# Mutants of a minibinder against the Tol-Pal system-associated acyl-CoA thioesterase

The starting design was a 67-residue minibinder that sat with its first strand and its helix against the Tol-Pal system-associated acyl-CoA thioesterase of Pseudomonadota. All structures and binding effects were computed, and none was measured experimentally.

Target sequence: MSEARFSWPTRIYWEDTDAGGVVYHARYVAFMERARTEWMRALGYGQEAMRSGDGQVFVVRAMTLDFLKPARLDDALSVTVELVQCRRASLLMEQSVMRGEEVLVTSQVRLAAVGARDFKPQAIDDTLYATLHPLQTKHA

Starting design: SMLKVIANFRNADGRRLRVTFLFDADLPPDSDDYEEEYVASDGKPSSKEDLAWLKRQAREIVRVLRQ

Computed backbone of the complex, before any changes:
Amino acid sequence: MSEARFSWPTRIYWEDTDAGGVVYHARYVAFMERARTEWMRALGYGQEAMRSGDGQVFVVRAMTLDFLKPARLDDALSVTVELVQCRRASLLMEQSVMRGEEVLVTSQVRLAAVGARDFKPQAIDDTLYATLHPLQTKHA
Amino acid sequence: SMLKVIANFRNADGRRLRVTFLFDADLPPDSDDYEEEYVASDGKPSSKEDLAWLKRQAREIVRVLRQ
Repeated sequence: MSEARFSWPTRIYWEDTDAGGVVYHARYVAFMERARTEWMRALGYGQEAMRSGDGQVFVVRAMTLDFLKPARLDDALSVTVELVQCRRASLLMEQSVMRGEEVLVTSQVRLAAVGARDFKPQAIDDTLYATLHPLQTKHA
Repeated sequence: SMLKVIANFRNADGRRLRVTFLFDADLPPDSDDYEEEYVASDGKPSSKEDLAWLKRQAREIVRVLRQ
């Protein structure tokens, strides 16, 4: 059985939109971050569990965004998450914001692992790396 | 730490507009300390209205990424 691509539901509310009910561009960035958070949680790595103690967090280092079509008030969206490449200290992810089959926004995001307390670069924890590496979709 | 964002927008006329943001992600969300470069995909100069609109989009995206 092939695995379906991870997605996270997002409803559009007034707070996400201008007076005309069109979603602010910056809100898509927040939606994508939430979807990545839920993706990690589904893998057993909740936000607080990762931060506590001497854990690590992922921070964005580079991001591309292509705003293709607007979302509007009361839209029911689906935000996808795909791990494209898992390196020793960084992740390359692809995300799309969907309304049904319609692609509204696409993105590629490079994340770096850093210490949760000092925010210094570090290699991805060995156990987490072993979990993530098989999930990458890039082939040699 | 420095963060680079490349965003492609479509204005009301359907023209594609590309912005590259370069900023320190550790600064406060409302800080004006960031660099931006605006390039229209067709190579033509952007209007004053388009540039003002793009600057507003950039500021809000920077605010979210700094949170």

Binder residues Lys4, Ile6 and Asn8 formed backbone hydrogen bonds along a target strand, at Arg61, Met63, Leu65 and Phe67. Beside this pairing, the binder's helix covered a helical patch of the target comprising His25, Ala26, Val29 and Ala30. Each mutant was made from and compared with the current lead, initially the starting design.

## 1. Val5Glu and Val64Asn

Binder Val5, in the first strand, grazed target Met63 and Leu65, while binder Val64, in the helix, rested on target Ala26, Val29 and Ala30. Modelling the pair suggested far poorer binding.

No reliable bound arrangement emerged. A polar asparagine may have suited the nonpolar patch badly, but neither mutation was tested alone.

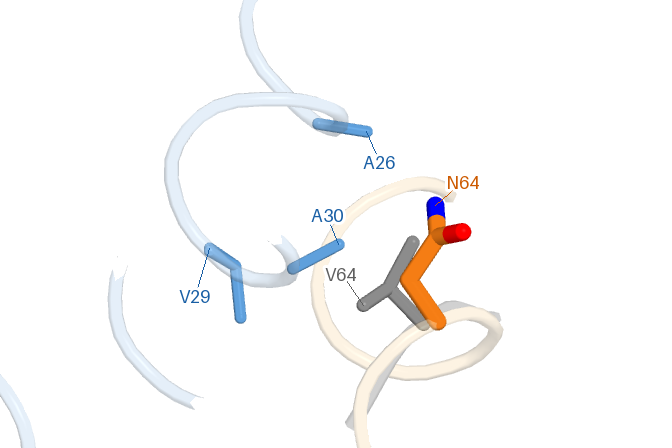
Val64Asn with target Ala26, Val29 and Ala30, showing the old side chain in gray, the new one in orange and target residues in blue. Throughout, dashed lines are the polar contacts of just the one model drawn; the text counts only contacts that most of the models share.

## 2. Leu3Tyr

Leu3, early in the binder's first strand, lay against target Val60 and Arg61. With tyrosine there, the binder ended up with worse predicted binding.

Tyrosine touched the same residues, but binder Ser1 lost its hydrogen bond to target Arg61, and binder Leu65 left target Met63. The bulky ring may have disturbed the surrounding fit.

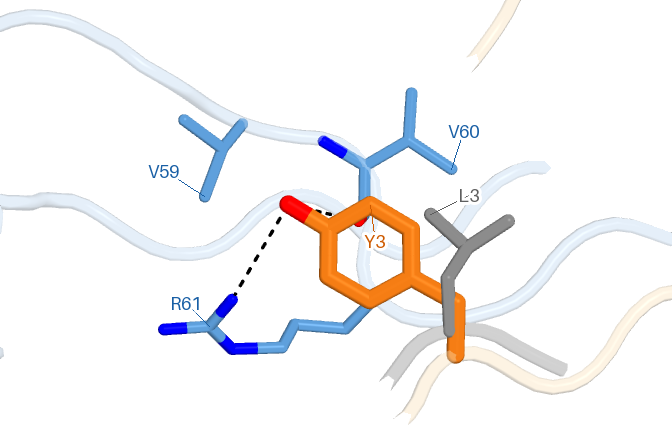
Leu3Tyr beside target Val59, Val60 and Arg61.

## 3. Lys4Glu

Binder Lys4 paired through its backbone with target Arg61 and Met63. Carrying glutamate, the binder was about level with the current lead in predicted binding, and lysine was kept.

The pairing persisted, and its reliance on main-chain atoms probably explains why charge reversal mattered little.

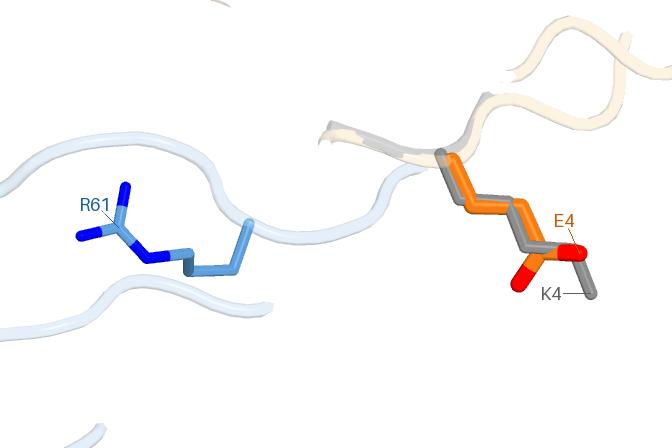
Lys4Glu near target Arg61.

## 4. Phe9Asn

Phe9, in the binder's first strand, nestled against target His25 and Phe67. For predicted binding, the mutation was very harmful.

Asparagine held no stable target contact, and binder Ser1 and Leu3 both lost touch with target Arg61. New helix contacts with target His25 and Val60 did not compensate. A small polar side chain probably could not replace the ring's broad packing surface.

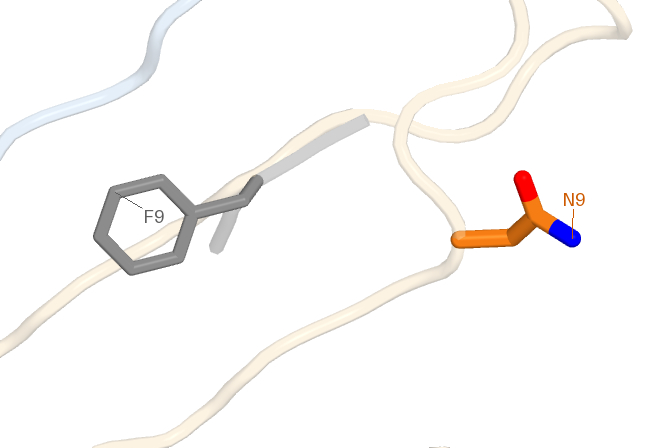
Phe9Asn, with the old binder superimposed on the new pose and no target residue near enough to draw.

## 5. Gln57Leu

Gln57, in the binder's helix, formed a hydrogen bond with target His25. When leucine was substituted, computed binding went down.

Leucine touched the histidine but could not hydrogen-bond to it, a likely cause of the decline. Binder Phe9 also lost contact with target His25, as did binder Ile61 with target Phe67.

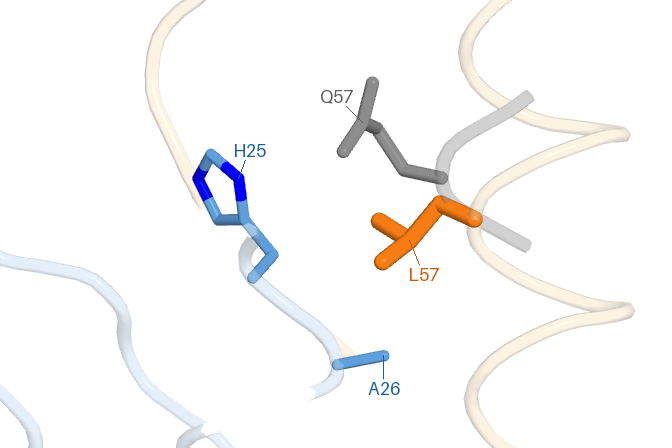
Gln57Leu facing target His25 and Ala26.

## 6. Ile6Val

Binder Ile6 made backbone hydrogen bonds to target Met63 and Leu65. After the mutation, the binder was expected to bind much as before, and isoleucine stayed.

Valine preserved those bonds, presumably because both residues are β-branched and well suited to strands.

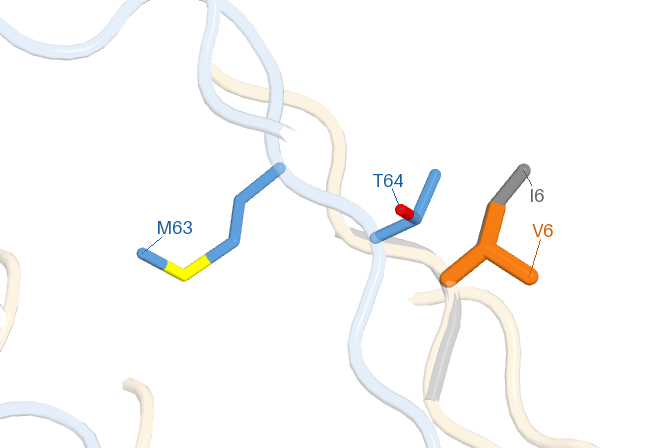
Ile6Val alongside target Met63 and Thr64.

## 7. Leu3Val

Binder Leu3, in contact with target Val60 and Arg61, was shortened to valine. Evaluating this mutant suggested better binding, and it became the current lead.

Valine touched only target Val60, so added contacts did not explain the gain. Taken with the tyrosine mutant, the result implied a preference for a compact, strand-favoring residue.

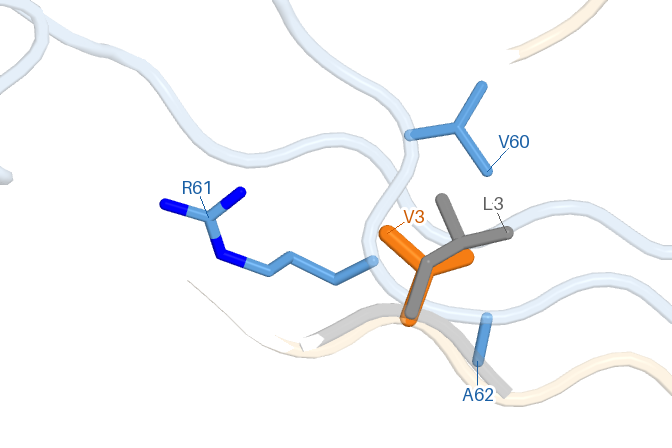
Leu3Val beside target Val60, Arg61 and Ala62.

## 8. Leu65Phe

The binder's own Leu65, in the helix, leaned on target Val29 and Met63. With phenylalanine, modelled binding ended up about the same, and leucine was retained.

The ring contacted target Val29, Val60 and Met63. The site apparently accommodated a larger hydrophobic group without rewarding it.

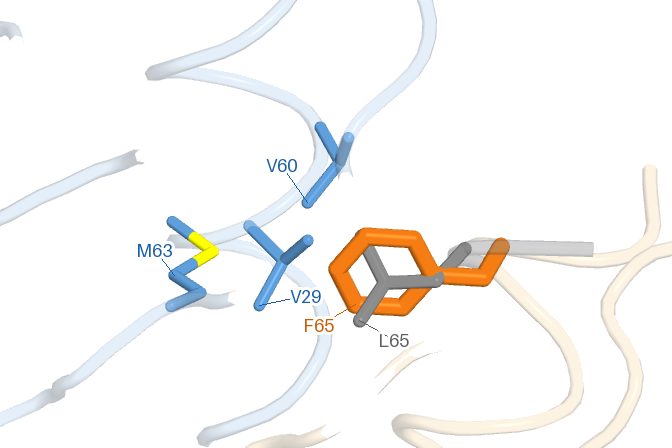
Binder Leu65Phe among target Val29, Val60 and Met63.

## 9. Trp53Phe

Trp53, in the binder's helix, lay against target His25. Carrying phenylalanine, the binder improved on the current lead in predicted binding and replaced it.

The smaller ring still met the histidine, against which binder Gln57 now packed as well. Reduced bulk may have let both side chains settle around it.

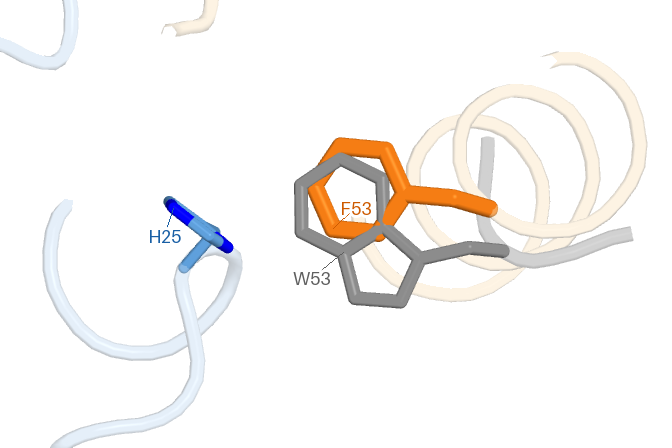
Trp53Phe next to target His25.

## 10. Ile61Leu

Ile61, in the binder's helix, contacted target Ala26, Val29 and Phe67. For predicted binding, the mutation was essentially inconsequential, and it was not adopted.

Leucine reached only target Ala26, and binder Ala7, Val64 and Leu65 also shed contacts. These losses did not explain the level outcome, though retaining hydrophobic character may have sufficed.

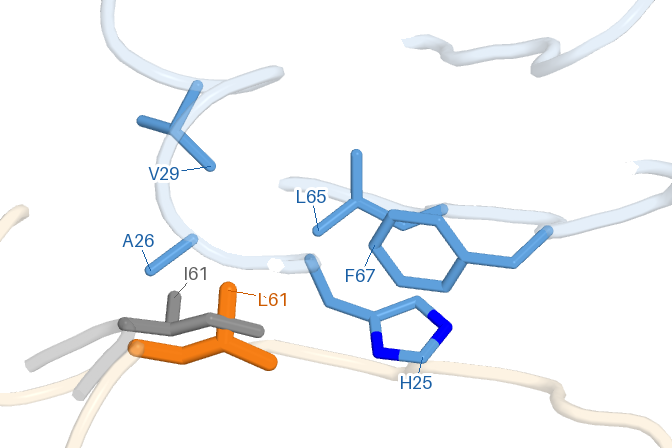
Ile61Leu with target His25, Ala26, Val29, Leu65 and Phe67.

## 11. Ala7Arg and Asn8Trp

In the first strand, binder Ala7 touched target Leu65, while binder Asn8 hydrogen-bonded to the backbone of target Leu65 and Phe67 and rested on Asp66. When both mutations were applied, computed binding fell sharply.

The mutant could not be placed on the target with confidence. Two much larger side chains may have obstructed strand pairing, although their separate effects remained unknown.

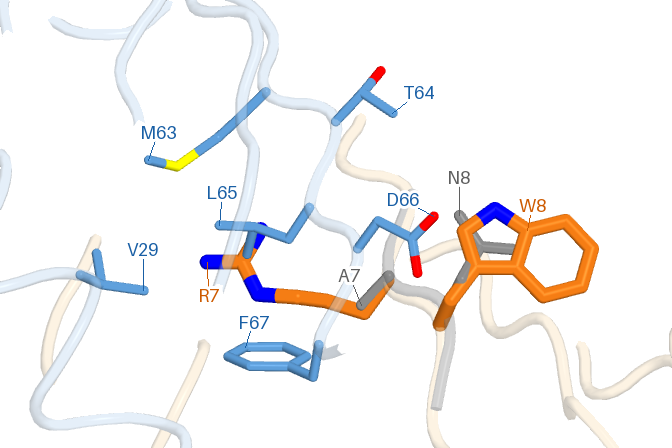
Ala7Arg and Asn8Trp, overlaid on the earlier design's pose, with target Val29, Met63, Thr64, Leu65, Asp66 and Phe67.

## 12. Arg10Glu

Arg10, late in the binder's first strand, formed a salt bridge with target Asp66. After the charge reversal, the binder was predicted to bind about as tightly, and arginine remained.

Glutamate lost the bridge and only brushed target Phe67 and Leu68. The ion pair probably contributed little, as is common where water competes for charged groups.

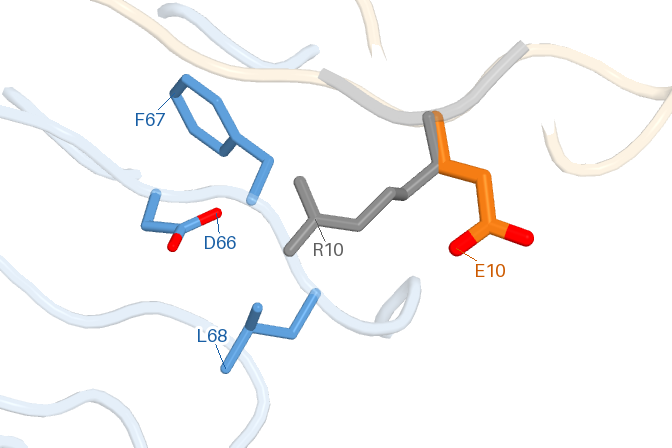
Arg10Glu near target Asp66, Phe67 and Leu68.

## 13. Val64Ile

Binder Val64 sat on the target helix at Ala26, Val29 and Ala30. Modelling isoleucine there suggested largely unchanged binding, so the current lead stood.

Isoleucine kept contact with target Val29 and Ala30 but not Ala26. Either branched hydrophobic residue seemed adequate for this patch.

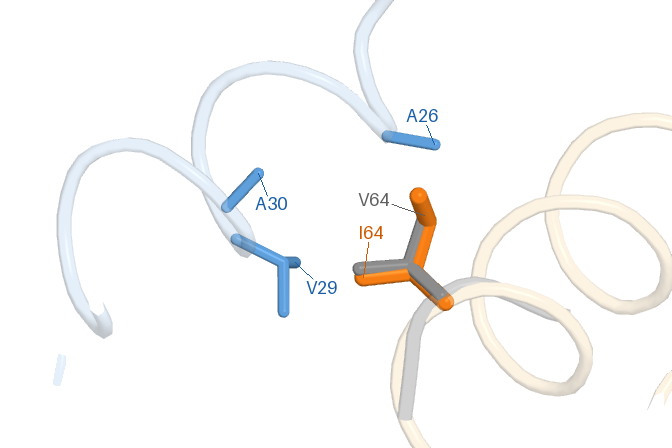
Val64Ile against target Ala26, Val29 and Ala30.

## 14. Lys4Glu

Binder Lys4, still paired with target Arg61 and Met63, was again changed to glutamate, now in a binder containing Val3 and Phe53. Predicted binding ended up about where it had been, and the mutation was set aside.

The backbone bonds survived, although binder Ala7 lost contact with target Leu65. Charge at this position again appeared unimportant.

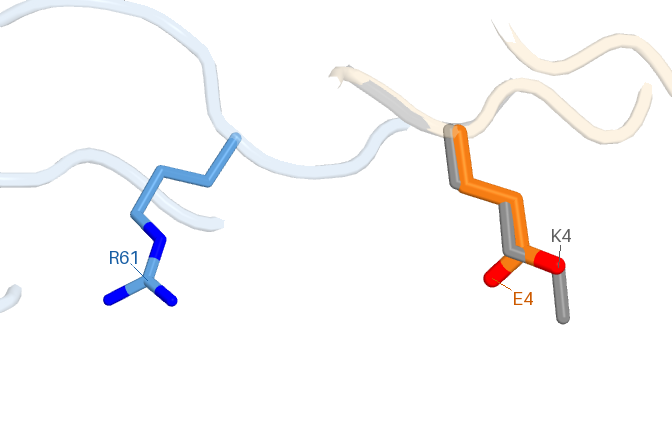
Lys4Glu beside target Arg61.

## 15. Lys4Ile and Ile61Asn

Binder Lys4 made backbone bonds to target Arg61 and Met63, and binder Ile61 touched target Ala26, Val29 and Phe67. Carrying both mutations, the binder was severely impaired in predicted binding relative to the current lead.

Binder Ile4 kept the pairing and added contact with target Ala62. Binder Asn61 reached only target Ala26, and binder Leu65 left target Val60. Because Ile61Leu had lost those same contacts harmlessly, asparagine's polarity in a nonpolar site was a plausible cause, though the mutations were not separated.

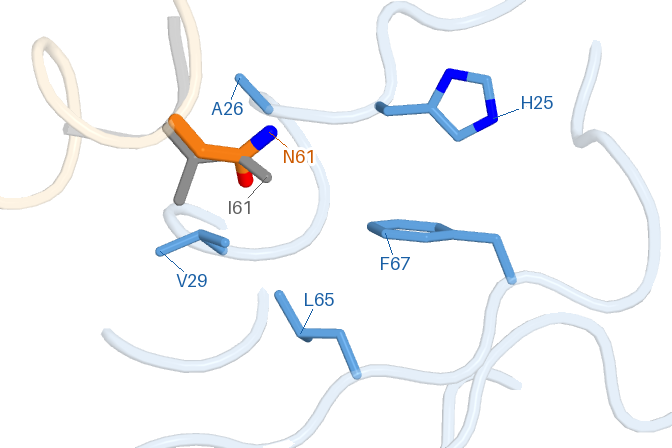
Ile61Asn with target His25, Ala26, Val29, Leu65 and Phe67.

## 16. Phe21Ile and Glu36Ala

Phe21 and Glu36, in the binder's second and third strands, had no persistent contact with the target. For predicted binding, the pair was beneficial, and the mutant became the current lead.

Neither new residue engaged the target steadily, and binder Ile61 lost contact with target Val29, so the contacts did not account for the gain. Either mutation, or both, may have acted through the binder's own fold.

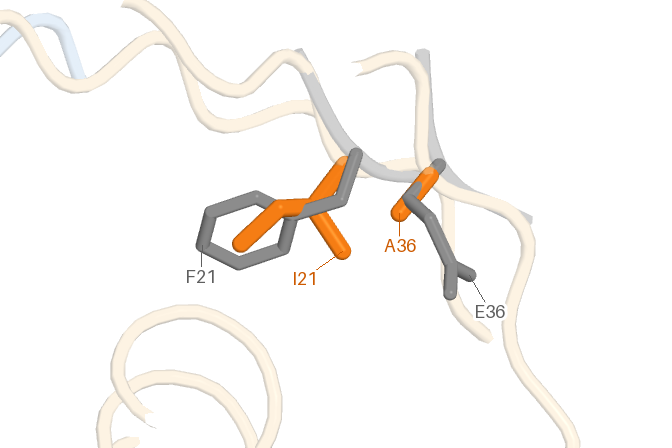
Phe21Ile and Glu36Ala, with no target residue close enough to show.

## The final design and the target's preferences

The best design overall combined Leu3Val, Phe21Ile, Glu36Ala and Trp53Phe. It was predicted to bind far better than the start, with a confidently modelled interface.

Final design: SMVKVIANFRNADGRRLRVTILFDADLPPDSDDYEAEYVASDGKPSSKEDLAFLKRQAREIVRVLRQ

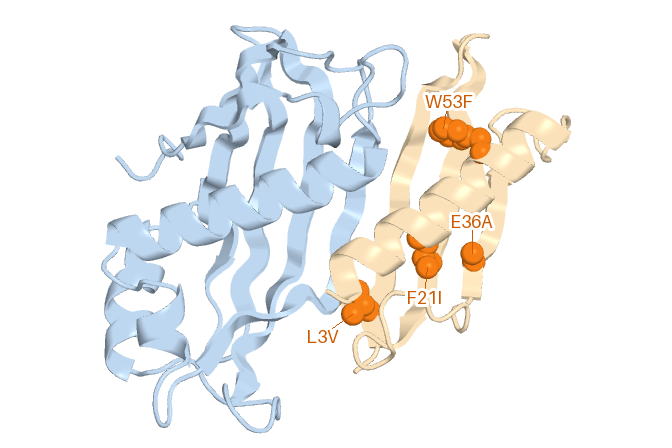
The final complex, with the target in pale blue, the binder in pale orange and side chains that differ from the start as orange spheres.

The predictions favored a binder strand paired through positions 4, 6 and 8 with the target backbone from Arg61 to Phe67. Along that strand, they preferred compact valine at 3 against target Val60, and phenylalanine at 9 against target His25 and Phe67. Charge at binder positions 4 and 10 mattered little.

In the binder's helix, they favored phenylalanine over tryptophan at 53 and a hydrogen-bonding glutamine at 57, both meeting target His25. Hydrophobic residues at binder positions 61, 64 and 65 covered target Ala26, Val29, Ala30 and Val60, and tolerated the nonpolar swaps tried.

The single binder changes to avoid, by these predictions, were tyrosine at 3, asparagine at 9 and leucine at 57. Polar residues at 61 or 64, glutamate at 5 and bulky residues at 7 and 8 also warranted caution, although that evidence came only from double mutants.